# Fitting a minibinder to a CBS domain protein

An aspartate stood out at the binding site of this target, a CBS domain-containing protein from Burkholderiales. It placed a negative charge right beside a hydrophobic strip of isoleucine, alanine and valine, so a binder covering both faced two kinds of chemistry.

Target sequence: MSKIAEIMSTDVQTIQPQETLRRAAQCMRDLDVGALPVCDGERLLGMVTDRDIAVRAVADGLNPDQACVSDIMTPEVEFCTADQDADEAKRLMGARQVRRLPVVDGNRRLVGILSLGDLATREAGHIDRAVREISEPGRTAA

Starting minibinder, 68 residues: SFFFLALTPEEYRRAYRFHYRLLRDGRIRNRRLRAELLEAFLDFLAADDDPEARARAYRRMREIVRAQ

The two are predicted to dock like this:
Amino acid sequence: MSKIAEIMSTDVQTIQPQETLRRAAQCMRDLDVGALPVCDGERLLGMVTDRDIAVRAVADGLNPDQACVSDIMTPEVEFCTADQDADEAKRLMGARQVRRLPVVDGNRRLVGILSLGDLATREAGHIDRAVREISEPGRTAA
Amino acid sequence: SFFFLALTPEEYRRAYRFHYRLLRDGRIRNRRLRAELLEAFLDFLAADDDPEARARAYRRMREIVRAQ
């Protein structure tokens, strides 16, 4: 049973809430990621995705050079803590249909990112079983 | 500057909706290309009153979709 701290990525790039949508898109390109944690300093405030930027720019007619990440981010972000077991994170990722979870410490400071790839690399047997269980949930209820 | 690439209002709306849906629905699998498409889409949206900038952004979006 692995702790999240042992498998998470710790070289985490973030974006501040006052940065523009264009800057967020540039960061995503440069980092080859589809989502960024939004932090005020080290404190996690939410997540922003490339989909969020596209959808909210259209919906609200936003100027990408003036509108801020905080205007469009997902503020009620699911997260986990570094001392939790990886199995808990696997279940949450399946239930929410997300491939990445921010990892925080006891003060909600961002300390890492956990991805399904991280889980697969370190716990192939466990991730295979969790994925099978998660992939069936909606249709096995009957 | 050369105006040959100006979009009609109808062409603008079609291009806008097409590329918006690609981004919304995750239809560009390669994350780097998707990020490039997002940047070009933002340029496309921001090019009010600059038909050359809009046409350049449109060409860039088309190139990215073709590379998929």

That aspartate, target D50, formed a salt bridge with binder R34. The binder's helix 2, which carried R34, lay across target R22 to V33 and reached I53 and the loop residue P64. Its helix 1 ran alongside, against target R51, A54, V55 and V58.

All structures and changes in binding described here were computed predictions, not laboratory measurements. Each variant was made from the best design so far, the current lead, and compared with it.

## 1. R34K/L38K

Two residues on binder helix 2 became lysine: R34, the partner of target D50, and L38, which nestled among target A25, D50, I53 and A54. The modelled interface deteriorated sharply. No reliable pose emerged, but burying a charge in the leucine's largely nonpolar seat was a plausible cause, inseparable here from the change at 34.

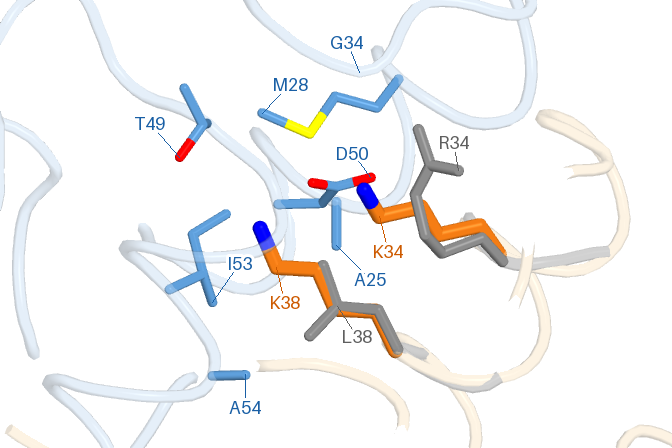
L38K/R34K is overlaid on the earlier pose near target A25, D50, I53 and A54, with old side chains in gray, new ones in orange and target residues in blue. These views use one predicted model apiece and draw its polar contacts as dashes; some don't hold up in repeat predictions, and the text doesn't count them.

## 2. R34G

Binder R34, which both touched target D50 and paired with its charge, was changed alone to glycine. This variant underperformed in silico, and its placement was uncertain. Glycine could not supply the salt bridge, and its flexibility may also have loosened the helix.

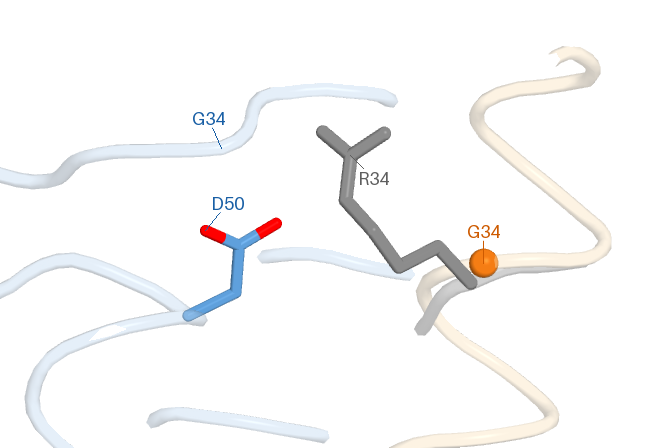
R34G is shown with target G34 and D50.

## 3. R31K/L42Y

Lysine replaced binder R31, which hydrogen-bonded to the backbone of target D32 and lay against D32 and V33. Farther along helix 2, tyrosine replaced L42, which touched target I53 and P64. The pair underperformed by a wide margin and gave no dependable pose. Either lysine's smaller set of hydrogen-bond donors or tyrosine's bulk could have been responsible.

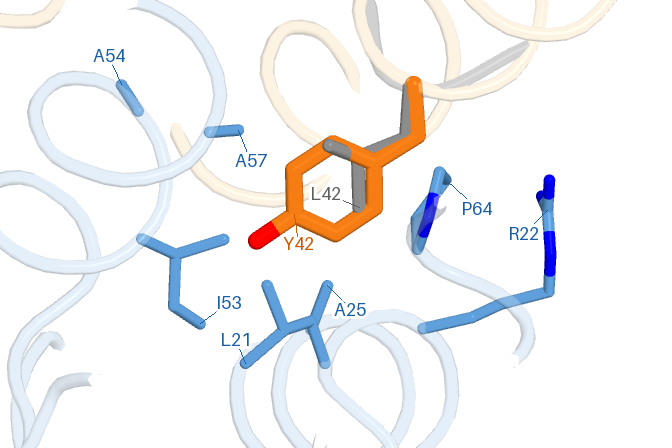
L42Y is superimposed on the earlier pose among target R22, A25, I53 and P64.

## 4. E39D

Binder E39 was shortened by one carbon. It had rested on target A25, Q26 and R29, with a hydrogen bond to the Q26 backbone and a salt bridge to R29. A large deterioration of the modelled interface followed, leaving the pose unresolved. Because the charge was unchanged, the likely losses were glutamate's reach and its greater preference for helices.

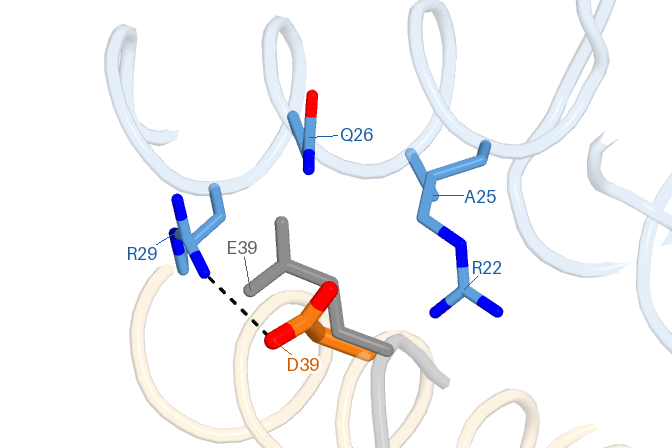
E39D appears beside target R22, A25, Q26 and R29.

## 5. R32N/L45F

Binder R32, linked to target D32 by a backbone hydrogen bond, became asparagine, while L45, which only grazed target A57, became phenylalanine. In silico, the variant underperformed badly. Its contacts were too uncertain to explain why, though asparagine's poor fit to helices and the rigid ring were both candidates.

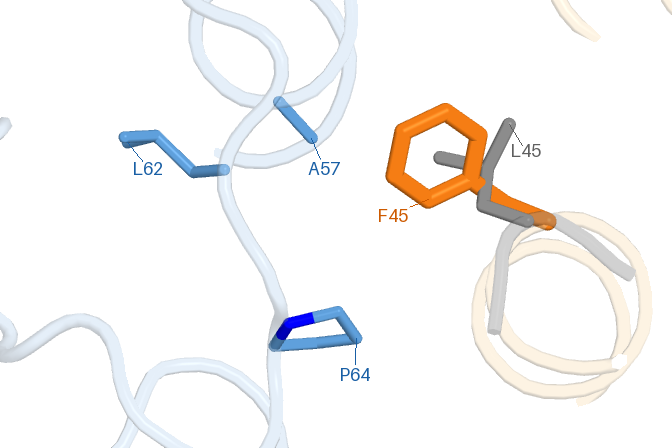
L45F is shown near target A57, L62 and P64.

## 6. Y20N/L45Y

On binder helix 1, asparagine replaced Y20, which covered target V55 and V58. Tyrosine replaced binder L45, at the fringe of target A57. The modelled interface deteriorated, and the starting design remained the current lead. No trustworthy pose was available, but a polar amide may have been a poor neighbour for two valines, or the ring awkward at 45.

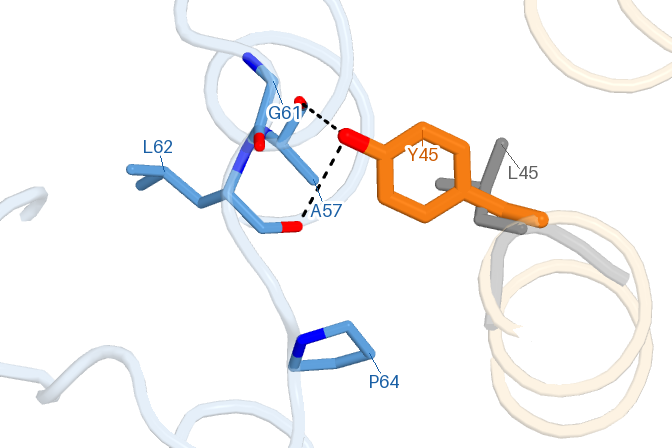
L45Y is drawn with target A57, G61, L62 and P64.

## 7. Y20A/L45I

The same binder residues, Y20 over target V55 and V58 and L45 near target A57, now became alanine and isoleucine. This pair outperformed the start in silico and became the current lead. Binder A20 kept only the contact with target V58, while I45 settled against target P64. Elsewhere, packing was lost between binder R34 and target D50, and between binder L38 and target A54. Compact nonpolar side chains may have suited these positions, although neither mutation could be credited alone.

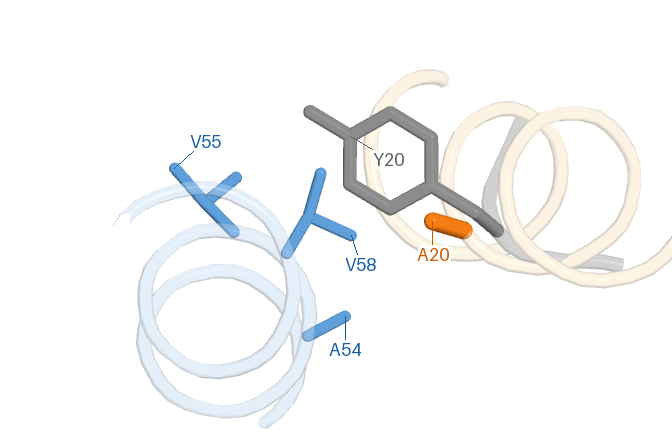
Y20A is shown opposite target A54, V55 and V58.

## 8. A35L

Binder A35, on helix 2, touched only target R29 and was enlarged to leucine. The modelled interface improved greatly, and the mutation was carried forward. L35 reached target M28, R29, D32 and D50, and binder L38 regained target A54. Leucine probably filled space that alanine had left empty. Most of its neighbours were charged, but such residues also offer carbon atoms for packing.

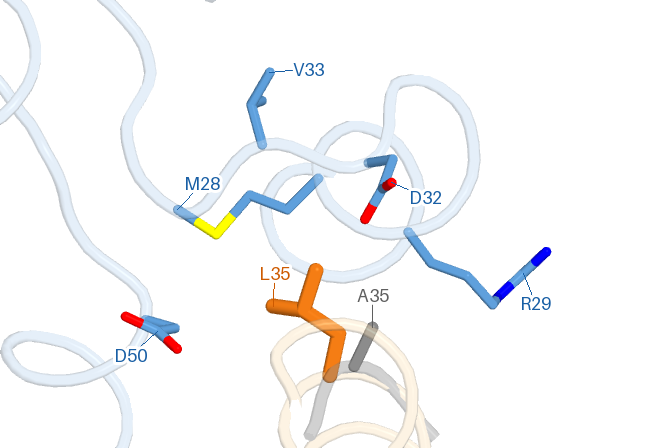
A35L sits among target M28, R29, D32, V33 and D50.

## 9. R32V

Valine replaced binder R32, which in the current lead lay against target D32 and formed a salt bridge with it. The variant underperformed in silico. V32 scarcely reached the aspartate, suggesting that the long, positive side chain had been useful. Valine's weak preference for helices may have added to the cost.

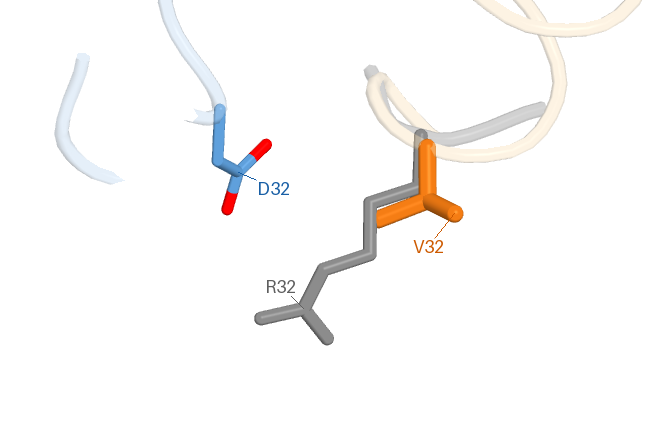
Binder R32V is shown with target D32.

## 10. Y16M/R31Q

Methionine replaced Y16 on binder helix 1, which touched target V58 and hydrogen-bonded to its backbone. Glutamine replaced binder R31, which lay on target D32 and V33 and held D32 by a salt bridge and a hydrogen bond to its backbone. Together they improved the modelled interface, and both were kept.

M16 still touched target V58, while Q31 hydrogen-bonded to both backbone and side chain of target D32 and rested on V33. Binder F41 gained target A54, and binder R24 lost its backbone hydrogen bond to target R51. A neutral amide apparently sufficed at this loop, though the source of the gain was not isolated.

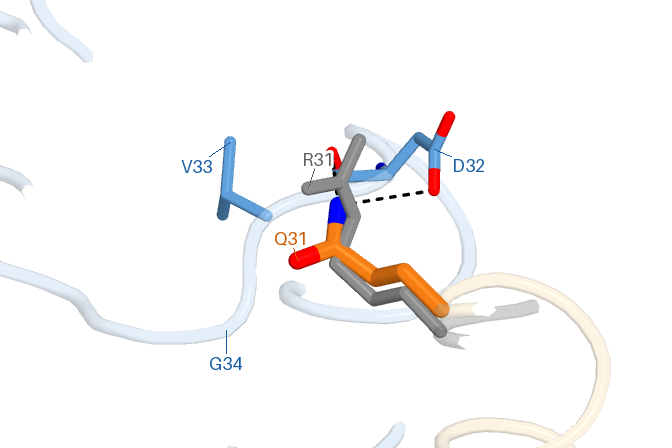
R31Q appears next to target D32, V33 and G34.

## 11. R32E/L42V

Binder R32, salt-bridged to target D32, became glutamate, and binder L42, on target I53 and P64, became valine. The modelled interface deteriorated severely. E32 hardly met the aspartate, and V42 touched target R22 and P64 but no longer I53. Binder E36 gained a salt bridge to target R29, while binder E39 lost its packing on target A25 and R29. Charge repulsion and a shortened hydrophobic anchor were both plausible causes.

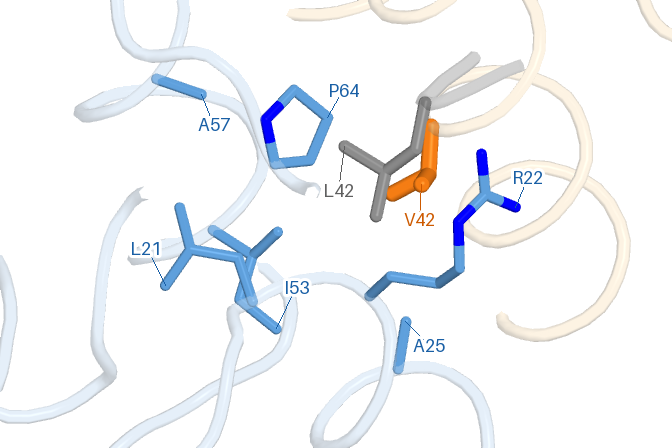
L42V is shown with target R22, A25, I53 and P64.

## 12. A20Y/L38Y

Tyrosine replaced both binder A20, next to target V58, and binder L38, amid target A25, D50, I53 and A54. The result underperformed heavily in silico, with no convincing placement. Since the starting design had accommodated Y20, crowding at 38 seemed the likelier explanation.

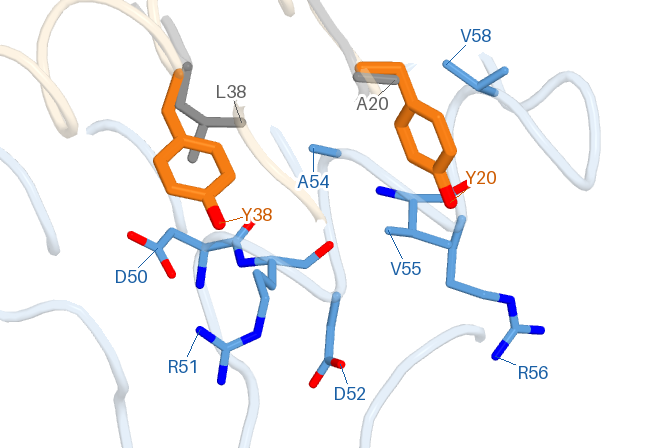
L38Y/A20Y is laid onto the earlier pose near target D50, A54, V55 and V58.

## 13. Q31R/L42N

Binder Q31, which held target D32 and V33, reverted to arginine, and binder L42, against target I53 and P64, became asparagine. Deterioration of the modelled interface was steep, and the pose was uncertain. Earlier leads had carried R31, so suspicion fell mainly on placing a polar amide against nonpolar partners at 42.

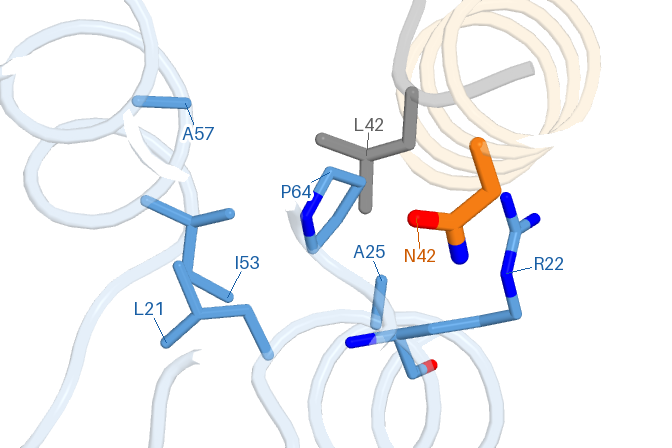
L42N is overlaid on the earlier pose beside target I53, A57 and P64.

## 14. L23I/F41L

Isoleucine replaced L23 on binder helix 1, which touched target A54. Leucine replaced F41 on helix 2, which touched target A54 and V58. The variant outperformed the current lead in silico and took its place. I23 now met target D50, R51 and A54, while L41 kept the ring's partners. Binder A20 gained target A54, and binder I45 shifted from target P64 to A57. The pair may have let both helices sit more snugly on the hydrophobic strip, but their separate contributions were unknown.

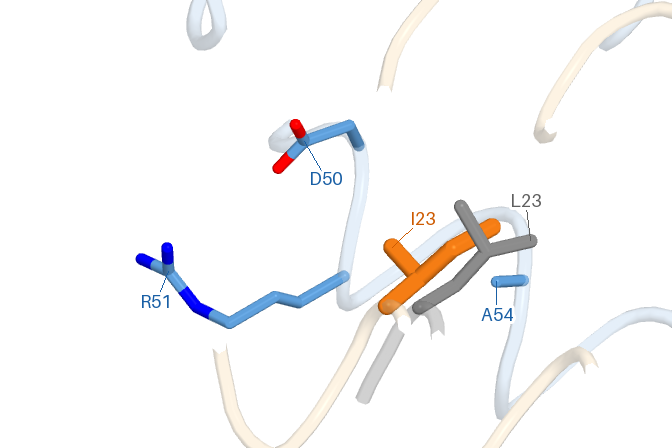
L23I is drawn with target D50, R51 and A54.

## 15. L42Y/I45M

Binder L42, on target I53 and P64, became tyrosine, and binder I45, on target A57, became methionine. This combination strongly underperformed in silico.

Y42 touched target L21, R22, A25, I53, A57 and P64 and made backbone-mediated hydrogen bonds with R22 and I53, while M45 touched target A57 and V58. Binder R17 also reached target V58. However, binder L41 lost target A54 and V58, binder A46 lost target P64, and binder R34 came close to the like charge of target R51. The new side chains probably won their contacts by displacing the rest of the interface.

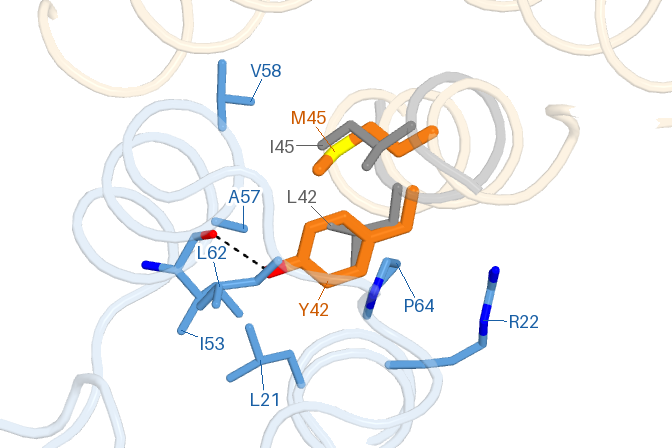
L42Y/I45M is shown among target L21, R22, I53, A57, V58 and P64.

## 16. A20G/I45R

Glycine replaced binder A20, which touched target A54 and V58, and arginine replaced binder I45, beside target A57. The modelled interface held about level, so the current lead stayed. G20 only brushed its former partners, and binder I23 and L41 lost target D50 and V58, respectively. R45 reached target G61 and hydrogen-bonded to its backbone, perhaps offsetting those losses.

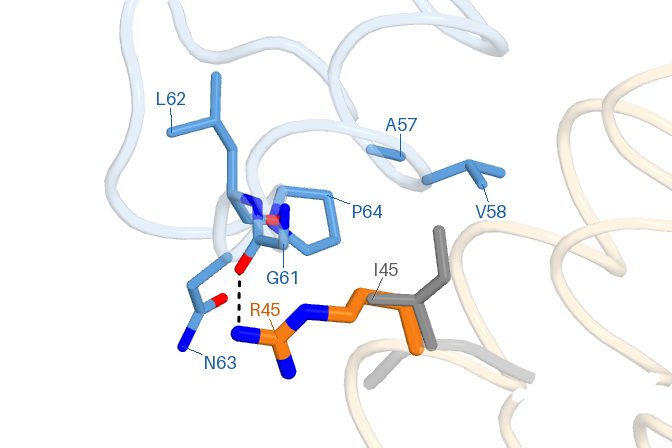
I45R appears with target A57, G61, L62 and P64.

## 17. L5Y/D48G

Two binder loop residues, L5 and D48, became tyrosine and glycine, neither having had a lasting contact with the target. Performance in silico was essentially unchanged, and the pair was not adopted. The new residues also stayed off the interface, which probably explained the result.

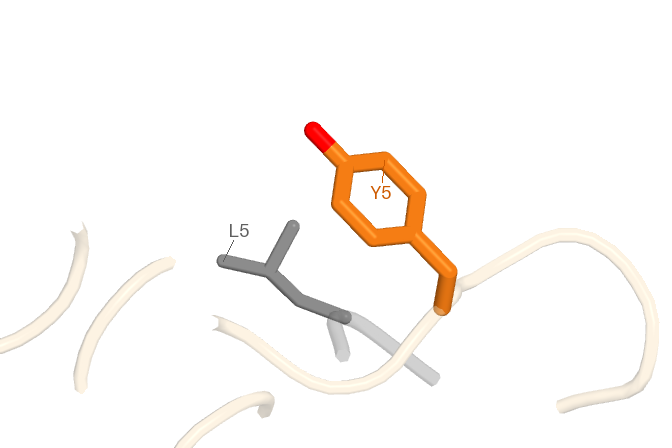
L5Y is shown with the old binder laid onto the new pose and no target residue close enough to draw.

## 18. Y12R

Y12, on binder helix 1 but without a consistent target partner, became arginine. The variant roughly matched the current lead in silico and did not replace it. R12 found no steady partner either, so its charge presumably had little to act on.

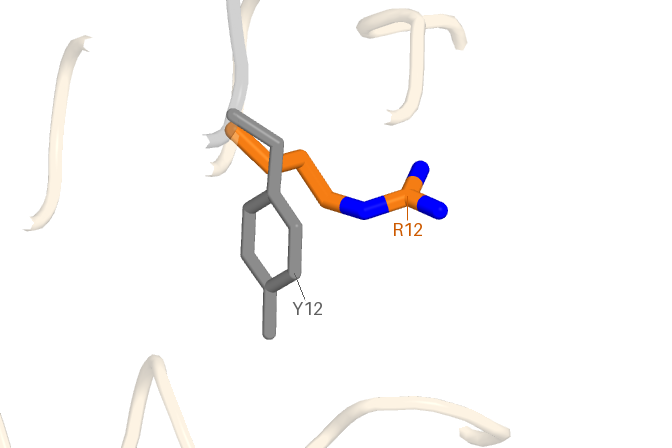
Y12R is shown with no target residue near enough to include.

## 19. L41W

Binder L41, against target A54 and V58, was enlarged to tryptophan. The modelled interface deteriorated greatly. W41 kept both partners and binder I45 gained target P64, but binder E39 no longer rested on target A25 and Q26. The double ring, larger than either the phenylalanine or the leucine accommodated here, probably shifted helix 2.

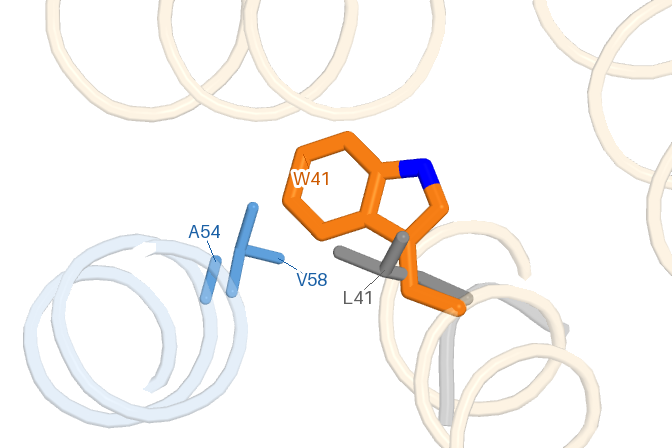
L41W is drawn against target A54 and V58.

## The resulting design

Variant 14 was the best overall, carrying Y16M/Y20A/L23I/R31Q/A35L/F41L/L45I. It far outperformed the start in silico, and its interface was predicted with confidence.

Final sequence: SFFFLALTPEEYRRAMRFHARLIRDGRIRNQRLRLELLEALLDFIAADDDPEARARAYRRMREIVRAQ

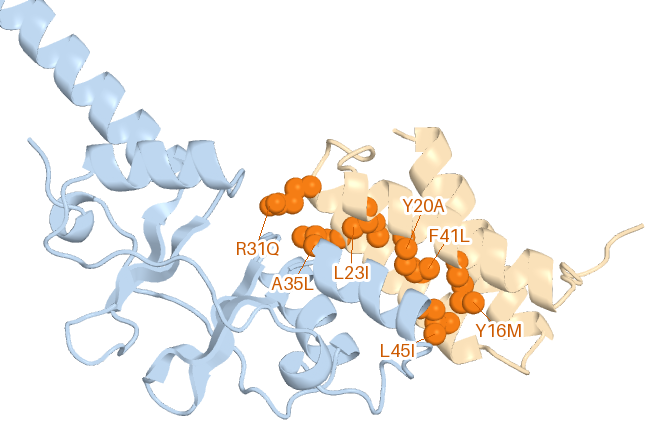
The whole final complex is shown with the target in pale blue, the binder in pale orange and side chains that differ from the start as orange spheres.

## What this target wanted from a binder

The predictions favored a row of medium-sized aliphatic side chains on binder helix 2. L35, between target M28, R29, D32 and D50, gave the only gain traced to a single mutation. L38 lay on target A25, I53 and A54, L41 on A54 and V58, and L42 on I53 and P64. Binder M16, A20, I23 and I45 completed the nonpolar face, though each arrived as part of a pair.

Around this core, the predictions favored polar side chains with sufficient reach. Binder R34 paired with target D50, binder E39 with target R29, and binder Q31 with target D32, near which arginine also did best at binder position 32. The salt bridge from binder D43 to target R22 was retained but never tested.

The predictions argued against shortening binder E39, stripping the side chain from R34, replacing R32 with valine or putting tryptophan at 41. Every variant that replaced L38 or L42 also fared far worse, although always alongside a second mutation. Changes away from the interface made little difference, and within it, side chains that fitted without dislodging their neighbours appeared to serve predicted binding better than those that simply touched more of the target.